Researcher: The target is the HTH OST-type domain of bovine Tudor domain-containing protein 7: MPGDFKEKVAELLVKYSSGLWASALPKTFEDMYKVKLPEDALKNLDLLSDVCTVDYISGNPQKAILYAKL

The starting nanobody, numbered sequentially along its chain, is: EVQLVESGGGVVQPGGSLRLSCAASGFTFNNYNMYWYRQAAGIERELIASIYISGTTQYVDSVKGRFTISRDNSENTMYLQMNSLRAEDTGLYYCARGPAPNLDNEYYPSPGVEYWGQGTLVTVSS

Predicted starting complex, target first:
């Protein structure tokens, strides 16, 4: 598990200040950093909660938007 | 045309309170993330509080527990309740609106703030 992927996710989300769909994170991450996002991050968004804000639209657990932490 | 008009600034003693308002017009208010920024003399504007479409809020550490951002979608107005004010809170306070979210797409465009208000001055002095 790359130890710095959370820091990269935090950095990436600064560029998406209006939010980034969690489903778009793997492609966006790979496009920016040229490495794949670890699969554990996709399966458990709680792993990312210490470096970003995870927000669900209309209470839908299948739709999450990620925001940079302030 | 998009307009953001701040009000409620003034002079207050340390420990005091102020409530800022941002009246919004020219867009569908409840579809946008909204922000408060502040600017002290000689410093770049800094984001201090965010309120998202869902109602979720975030704050920078320096204002957590003292400031509360809120919105009233029926009044097209955002608020900043500022309590326990300190001299370092002195500055111009700006209402800001982010870009339109792309709700039909898995991406939101970024550059952050598209529109700014004119600012309302808050002075905390003894």
């Amino acid at each position: 598990m790359p130890g710095d992927f959370k820091e990269k996710v935090a950095e990436l989300l600064v560029k998406y200040s209006s939010g980034l769909w969690a489903s778009a994170l793997p492609k966006t991450f790979e496009d920016m950093y040229k490495v794949k996002l670890p699969e554990d991050a996709l399966k458990n968004l709680d792993l990312l909660s210490d470096v970003c804000t995870v927000d669900y639209i209309s209470g839908n657990p299948q739709k999450a938007i990620l925001y940079a932490k302030l | 045309e998009v307009q953001l008009v701040e009000s409620g600034g003034g002079v207050v003693q340390p420990g005091g309170s102020l409530r800022l308002s941002c009246a919004a017009s020219g867009f569908t208010f409840n579809n946008y993330n909204m922000y408060w920024y502040r600017q002290a003399a000689g410093i770049e504007r800094e984001l201090i509080a965010s309120i998202y479409i869902s109602g979720t809020t975030q704050y920078v550490d320096s204002v957590k527990g003292r400031f509360t951002i809120s919105r009233d979608n029926s009044e097209n107005t955002m608020y900043l309740q500022m309590n326990s004010l300190r001299a370092e809170d002195t500055g111009l306070y700006y209402c800001a609106r982010g870009p339109a979210p792309n709700l039909d797409n898995e991406y939101y465009p970024s550059p952050g703030v598209e529109y700014w208000g004119q600012g309302t001055l808050v002075t905390v002095s003894s």

Modeller: All structures and binding outcomes here are computed estimates, and none has been measured.

Researcher: How do Y52F and T56N in the binder's CDR2 loop, plus P111E in CDR3, affect affinity?

Modeller: The starting design has no reliable pose, so its contacts are unknown. Predicted affinity decreases. The candidate's pose is also uncertain, and the starting design remains the parent sequence.

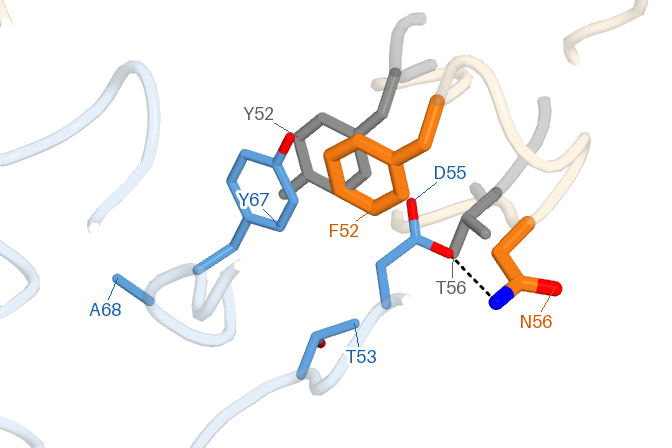
Y52F and T56N, old side chains gray and new ones orange, with target Thr53, Asp55, Tyr67 and Ala68 in blue. Here and below, any dashes link polar atoms that lie close in one sampled model; the text counts only contacts that most of the models share.

Researcher: Is a candidate with Y52F and I53P, both in CDR2, worse at binding?

Modeller: Yes, it is predicted to be worse. Proline restricts the backbone and removes a hydrogen-bond donor, which might hurt this loop, but there is no dependable pose to check.

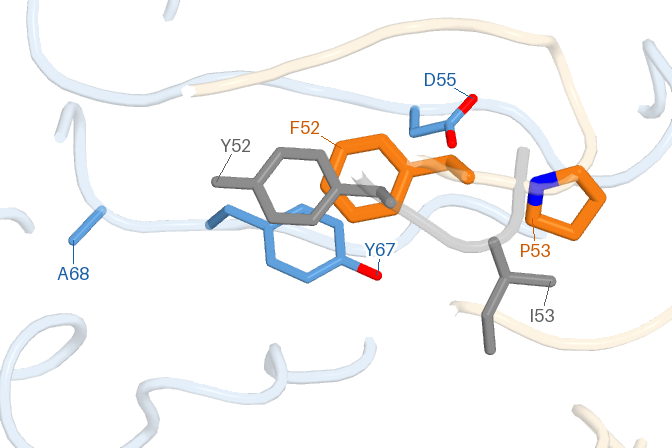
Y52F and I53P with target Asp55, Tyr67 and Ala68.

Researcher: Is Y52F with the CDR3 swaps P99S and Y108D harmful or helpful?

Modeller: Neither; it is modelled as roughly neutral. Its placement stays unresolved, and the parent sequence stands.

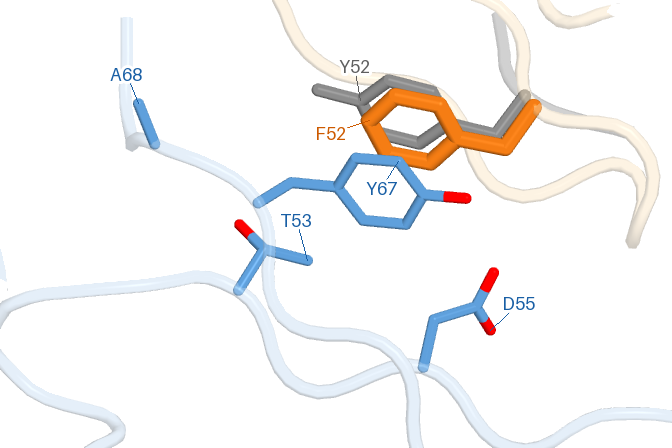
Y52F with target Thr53, Asp55, Tyr67 and Ala68.

Researcher: With N31F in CDR1 and L103V in CDR3, does the binder hold on as well?

Modeller: Yes, about as well in the prediction. The added ring and shorter hydrophobic side chain leave the pose unsettled, and neither swap is kept.

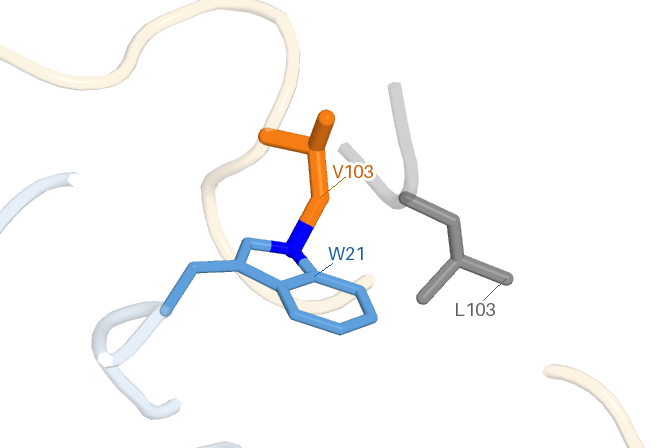
L103V beside target Trp21, with the old binder laid onto the new pose.

Researcher: Is Q58Y in CDR2, with Y108H and S110T in CDR3, an upgrade?

Modeller: No, it's a predicted downgrade, with no trustworthy contacts to explain why. The parent sequence is unchanged.

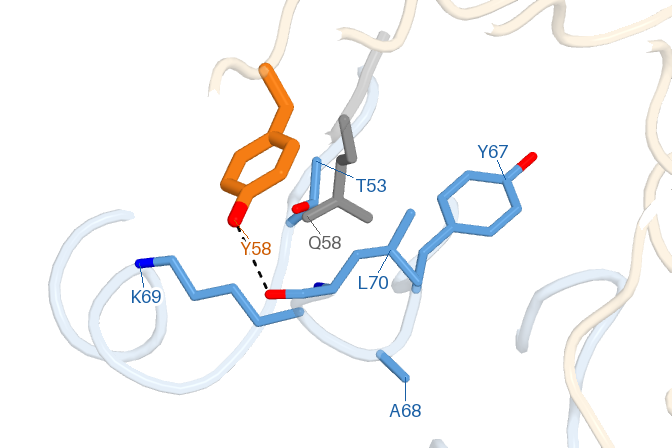
Q58Y with target Thr53, Tyr67, Ala68, Lys69 and Leu70.

Researcher: How does Y52F with G98R and L103V in CDR3 stack up against the parent sequence?

Modeller: Ahead of it on predicted binding, so all three swaps carry forward. A credible pose appears: binder Phe52 rests on target Tyr67, and binder Val103 on target Trp21. Binder Arg98 hydrogen-bonds to the backbone of target Ser17 and lies against Ser18. Arginine may anchor a loop that glycine cannot reach, but although G98R is the only previously untried swap, its effect is not isolated.

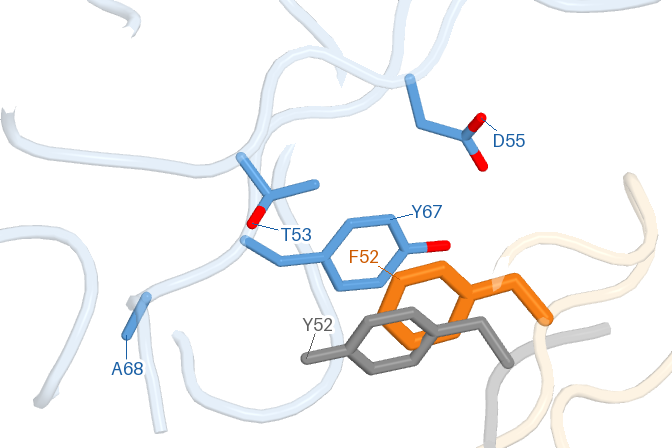
Y52F with target Thr53, Asp55, Tyr67 and Ala68.

Researcher: Binder Thr56 touches and hydrogen-bonds to target Asp55. What does T56I do to affinity, together with V103L beside target Trp21?

Modeller: There is no discernible predicted effect, and neither is kept. Both new side chains touch the same partners, though isoleucine loses the hydrogen bond. Small gains, such as binder Ile53 meeting target Ile57, may offset the losses.

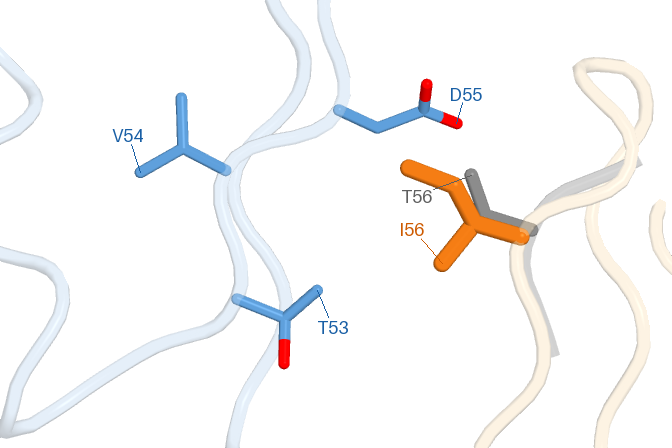
T56I with target Thr53, Val54 and Asp55.

Researcher: In CDR3, Pro99 grazes target Ser18, while Asn105 contacts target Lys27 and Thr28 and hydrogen-bonds to Asp31. Is a candidate with P99E and N105D worse?

Modeller: Yes, slightly worse in the prediction. Binder Glu99 gains a backbone hydrogen bond to target Ser18, but Asp105 only skims target Lys27. Unlike asparagine, charged aspartate cannot donate a side-chain hydrogen bond to target Asp31 and may repel it.

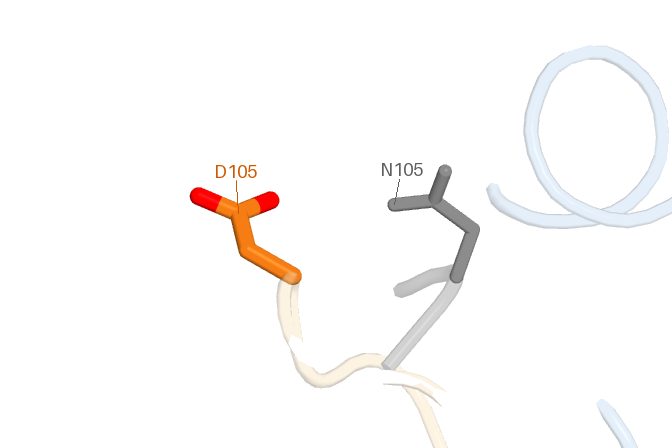
N105D, with the old binder laid onto the new pose and no target residue close enough to draw.

Researcher: Asn33 in CDR1 lies against target Tyr67 and hydrogen-bonds to it, and Ser50 in CDR2 brushes target Leu70. Are N33I and S50V harmful or helpful?

Modeller: Very harmful, by the prediction, and the binder can no longer be placed reliably. Both swaps replace polar groups with branched hydrocarbons. Losing the bond to target Tyr67 could matter, as could crowding at either position.

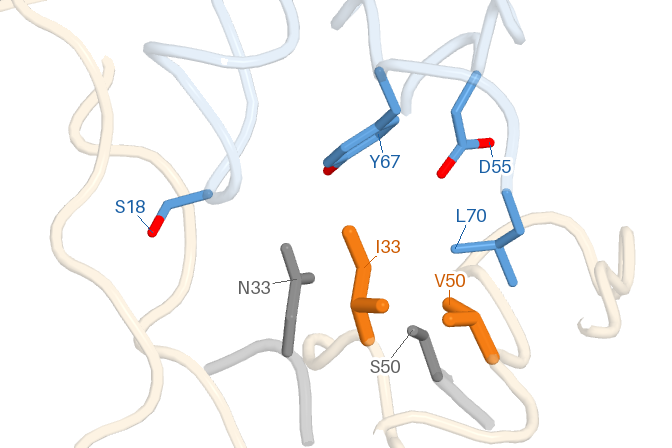
N33I and S50V with target Ser18, Asp55, Tyr67 and Leu70.

Researcher: In CDR3, Ala100 just reaches target Ser18, while Asn102 touches target Tyr16 and pairs backbone to backbone with Gly19 and Trp21. Does the binder hold on as well with A100P and N102D?

Modeller: Yes, and it is predicted to hold far better, becoming the parent sequence. Both positions keep their contacts, so these don't explain the gain. Elsewhere, binder Val60 meets target Leu70, and binder Asn105 moves its hydrogen bond from target Asp31 to Tyr16. The pair may steady CDR3 in a suitable shape.

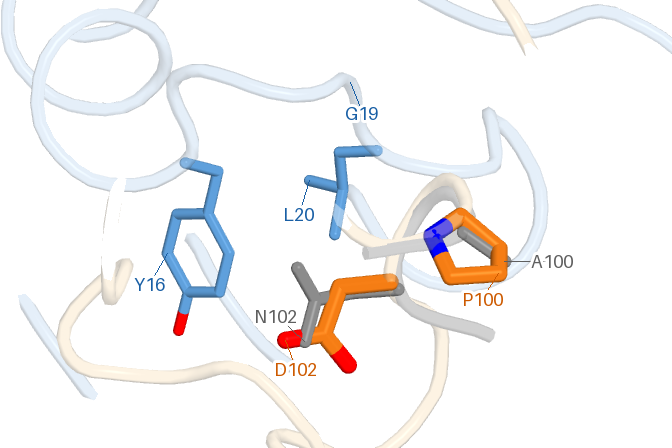
N102D and A100P with target Tyr16, Gly19 and Leu20.

Researcher: Binder Phe52 sits on target Tyr67, and binder Tyr108 on target Lys15 and Tyr16. Is F52Y with Y108S an upgrade?

Modeller: No, it's a computed downgrade. Binder Tyr52 still meets target Tyr67, but Ser108 hardly reaches target Tyr16. Serine probably covers too little surface, although the added hydroxyl at binder position 52 may share the blame.

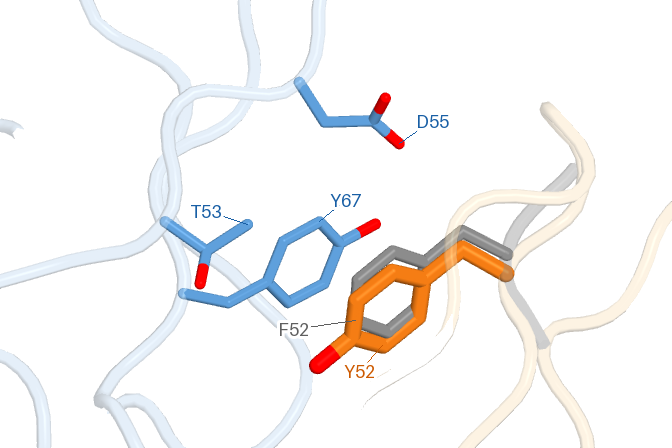
F52Y with target Thr53, Asp55 and Tyr67.

Researcher: How do F52D, Y59M and D102I stack up? Binder Phe52 contacts target Tyr67, Tyr59 in CDR2 grazes target Leu70, and binder Asp102 meets target Tyr16, Gly19 and Trp21.

Modeller: Far behind the parent sequence in predicted binding, with no credible pose. A charge replacing the ring may spoil aromatic packing, and branched isoleucine may disturb CDR3's backbone pairing, but the effects cannot be separated.

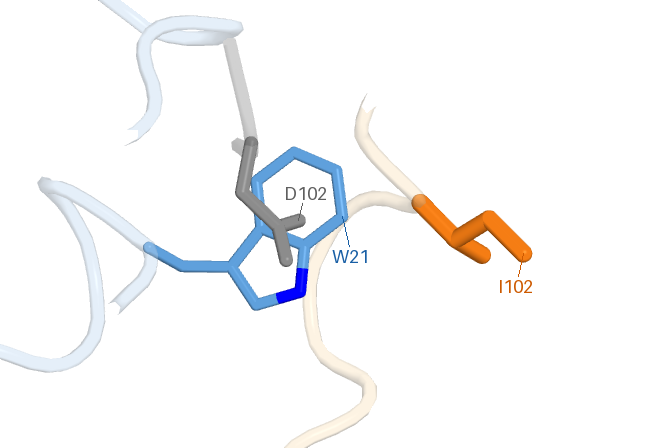
D102I beside target Trp21, with the old binder laid onto the new pose.

Researcher: Binder Pro100 brushes target Ser18, and binder Val103 leans on target Trp21. What do P100Y and V103R do to affinity?

Modeller: Predicted affinity decreases. Both new residues touch target Trp21, and the tyrosine also reaches Ile65. However, binder Asp102 loses its contact with target Tyr16 and its backbone bond to Gly19. The added packing may come at the cost of the loop's fit.

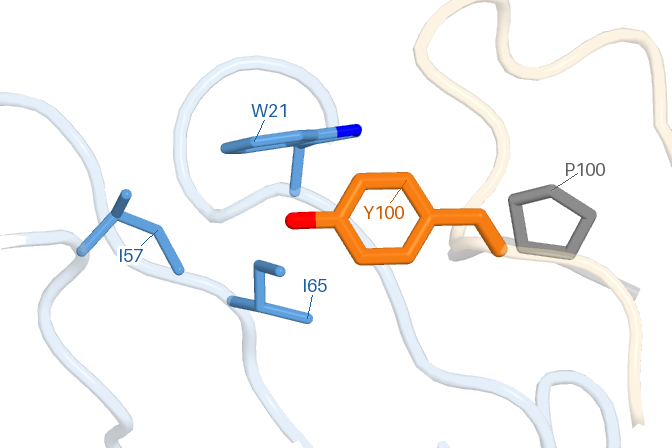
P100Y with target Trp21, Ile57 and Ile65.

Researcher: Ser54 in CDR2 hydrogen-bonds to target Asp55. Is binding worse with S54L plus D102H, at the position touching target Tyr16, Gly19 and Trp21?

Modeller: Yes, it is modelled as worse. Binder Leu54 contacts target Asp55, Tyr56, Ile57 and Ile65, and binder His102 keeps the backbone pairing. Yet binder Asn105 leaves target Tyr16, and binder Val60 leaves target Leu70. A disturbed CDR3 may outweigh the leucine's extra contacts.

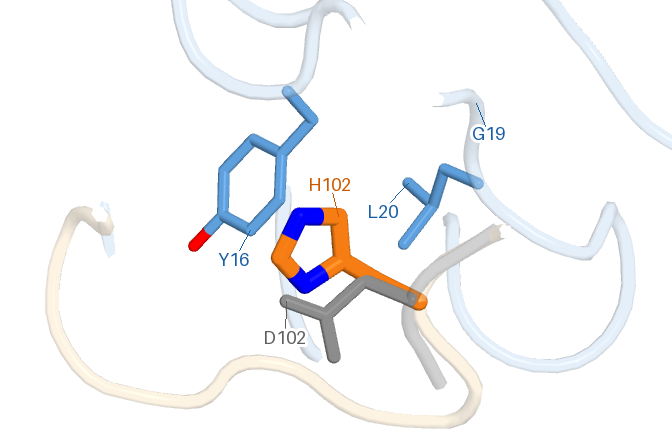
D102H with target Tyr16, Gly19 and Leu20.

Researcher: Are S54Y and V103Q harmful or helpful, replacing the serine bonded to target Asp55 and the valine against target Trp21?

Modeller: Helpful in the prediction, and both join the parent sequence. Binder Tyr54 spreads across target Trp21, Asp55, Tyr56, Ile57 and Ile65, with a backbone hydrogen bond to Asp55. Binder Gln103 stays against target Trp21. A broad ring plausibly suits this largely hydrophobic patch, though neither swap is tested alone.

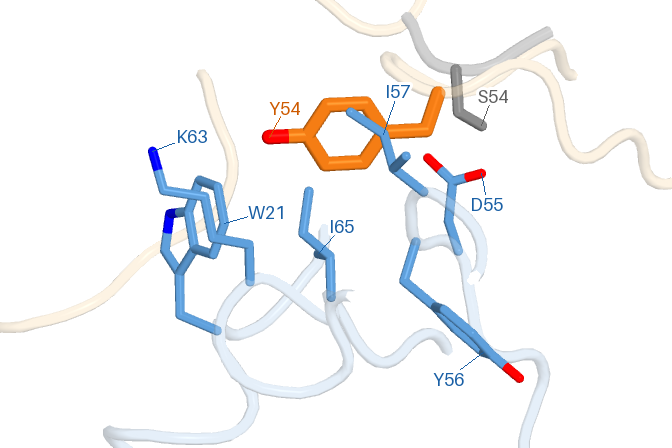
S54Y with target Trp21, Asp55, Tyr56, Ile57, Lys63 and Ile65.

Researcher: Binder Asn33 now hydrogen-bonds to target Tyr67 and the Ser18 backbone, while binder Asp102 and Gln103 lie along the target loop containing Trp21. Does a candidate with N33Y, D102N and Q103Y hold on as well?

Modeller: No, it is predicted to hold far less well, and its pose becomes uncertain. Tyrosine may be too bulky to reproduce the bonds of binder Asn33, but either CDR3 swap could contribute.

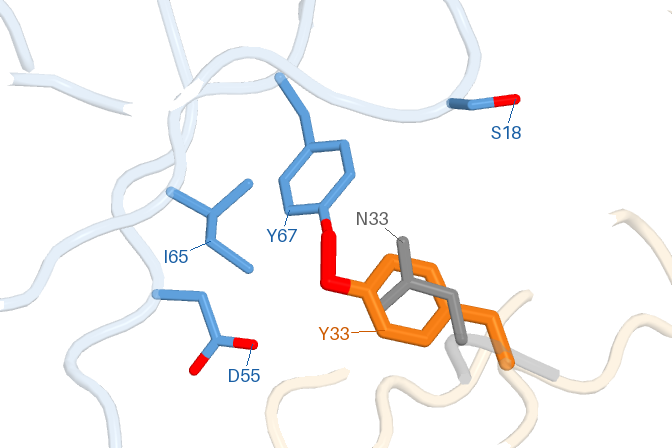
N33Y with target Ser18, Asp55, Ile65 and Tyr67.

Researcher: Binder Phe52 touches target Asp55 and Tyr67, and binder Thr56 bonds to that aspartate through backbone and side chain. Is F52W with T56Y an upgrade?

Modeller: No, it's a large predicted downgrade, without a dependable pose. The bigger side chains may crowd CDR2 away from the target strand, and threonine's hydroxyl is gone.

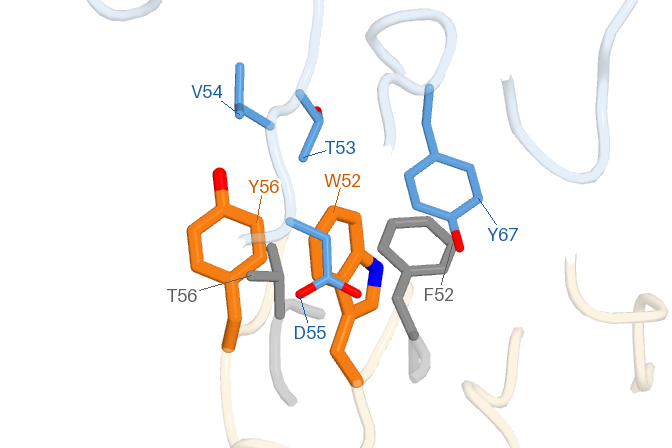
F52W and T56Y with target Thr53, Val54, Asp55 and Tyr67.

Researcher: Which design comes out best overall?

Modeller: The one carrying Y52F, S54Y, G98R, A100P, N102D and L103Q relative to the start. It has a confidently modelled interface and far better predicted binding. Its sequence is: EVQLVESGGGVVQPGGSLRLSCAASGFTFNNYNMYWYRQAAGIERELIASIFIYGTTQYVDSVKGRFTISRDNSENTMYLQMNSLRAEDTGLYYCARRPPPDQDNEYYPSPGVEYWGQGTLVTVSS

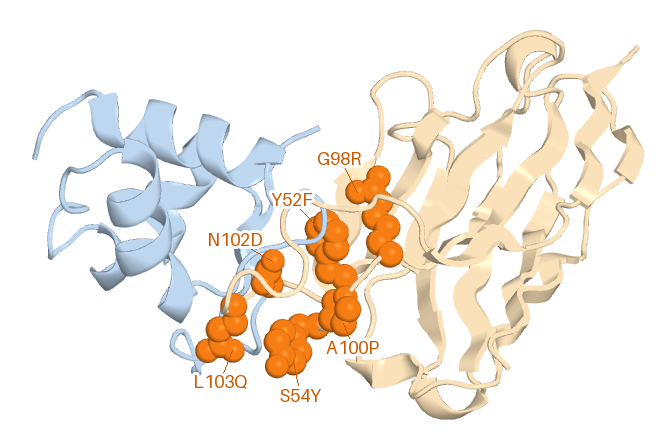
The whole final complex, target pale blue and binder pale orange, with side chains that differ from the start as orange spheres.

Researcher: What does this target want from a binder?

Modeller: Because the swaps come in groups, individual preferences are inferences. In CDR2, the predictions favor phenylalanine at 52 against target Tyr67, and tyrosine at 54 across target Trp21, Ile57 and Ile65. The backbone of binder residues 53 to 56 hydrogen-bonds to target Asp55. Amides supply further bonds, from binder Asn33 to target Ser18 and Tyr67, and from binder Gln58 to target Thr53 and Ala68.

In CDR3, they favor Arg98 reaching target Ser17, Pro100 with Asp102 in a loop that pairs with the backbone of target Gly19 and Trp21, and polar Asn105 and aromatic Tyr108 against target Tyr16. Binder position 103 meets target Trp21 with varied side chains.

They disfavor combinations that put hydrophobic or bulky residues at binder position 33, charge position 52, enlarge 52 and 56 together, or replace Pro100 or Asp102. Extra contacts appear to help only when CDR3 keeps its fit along the target loop.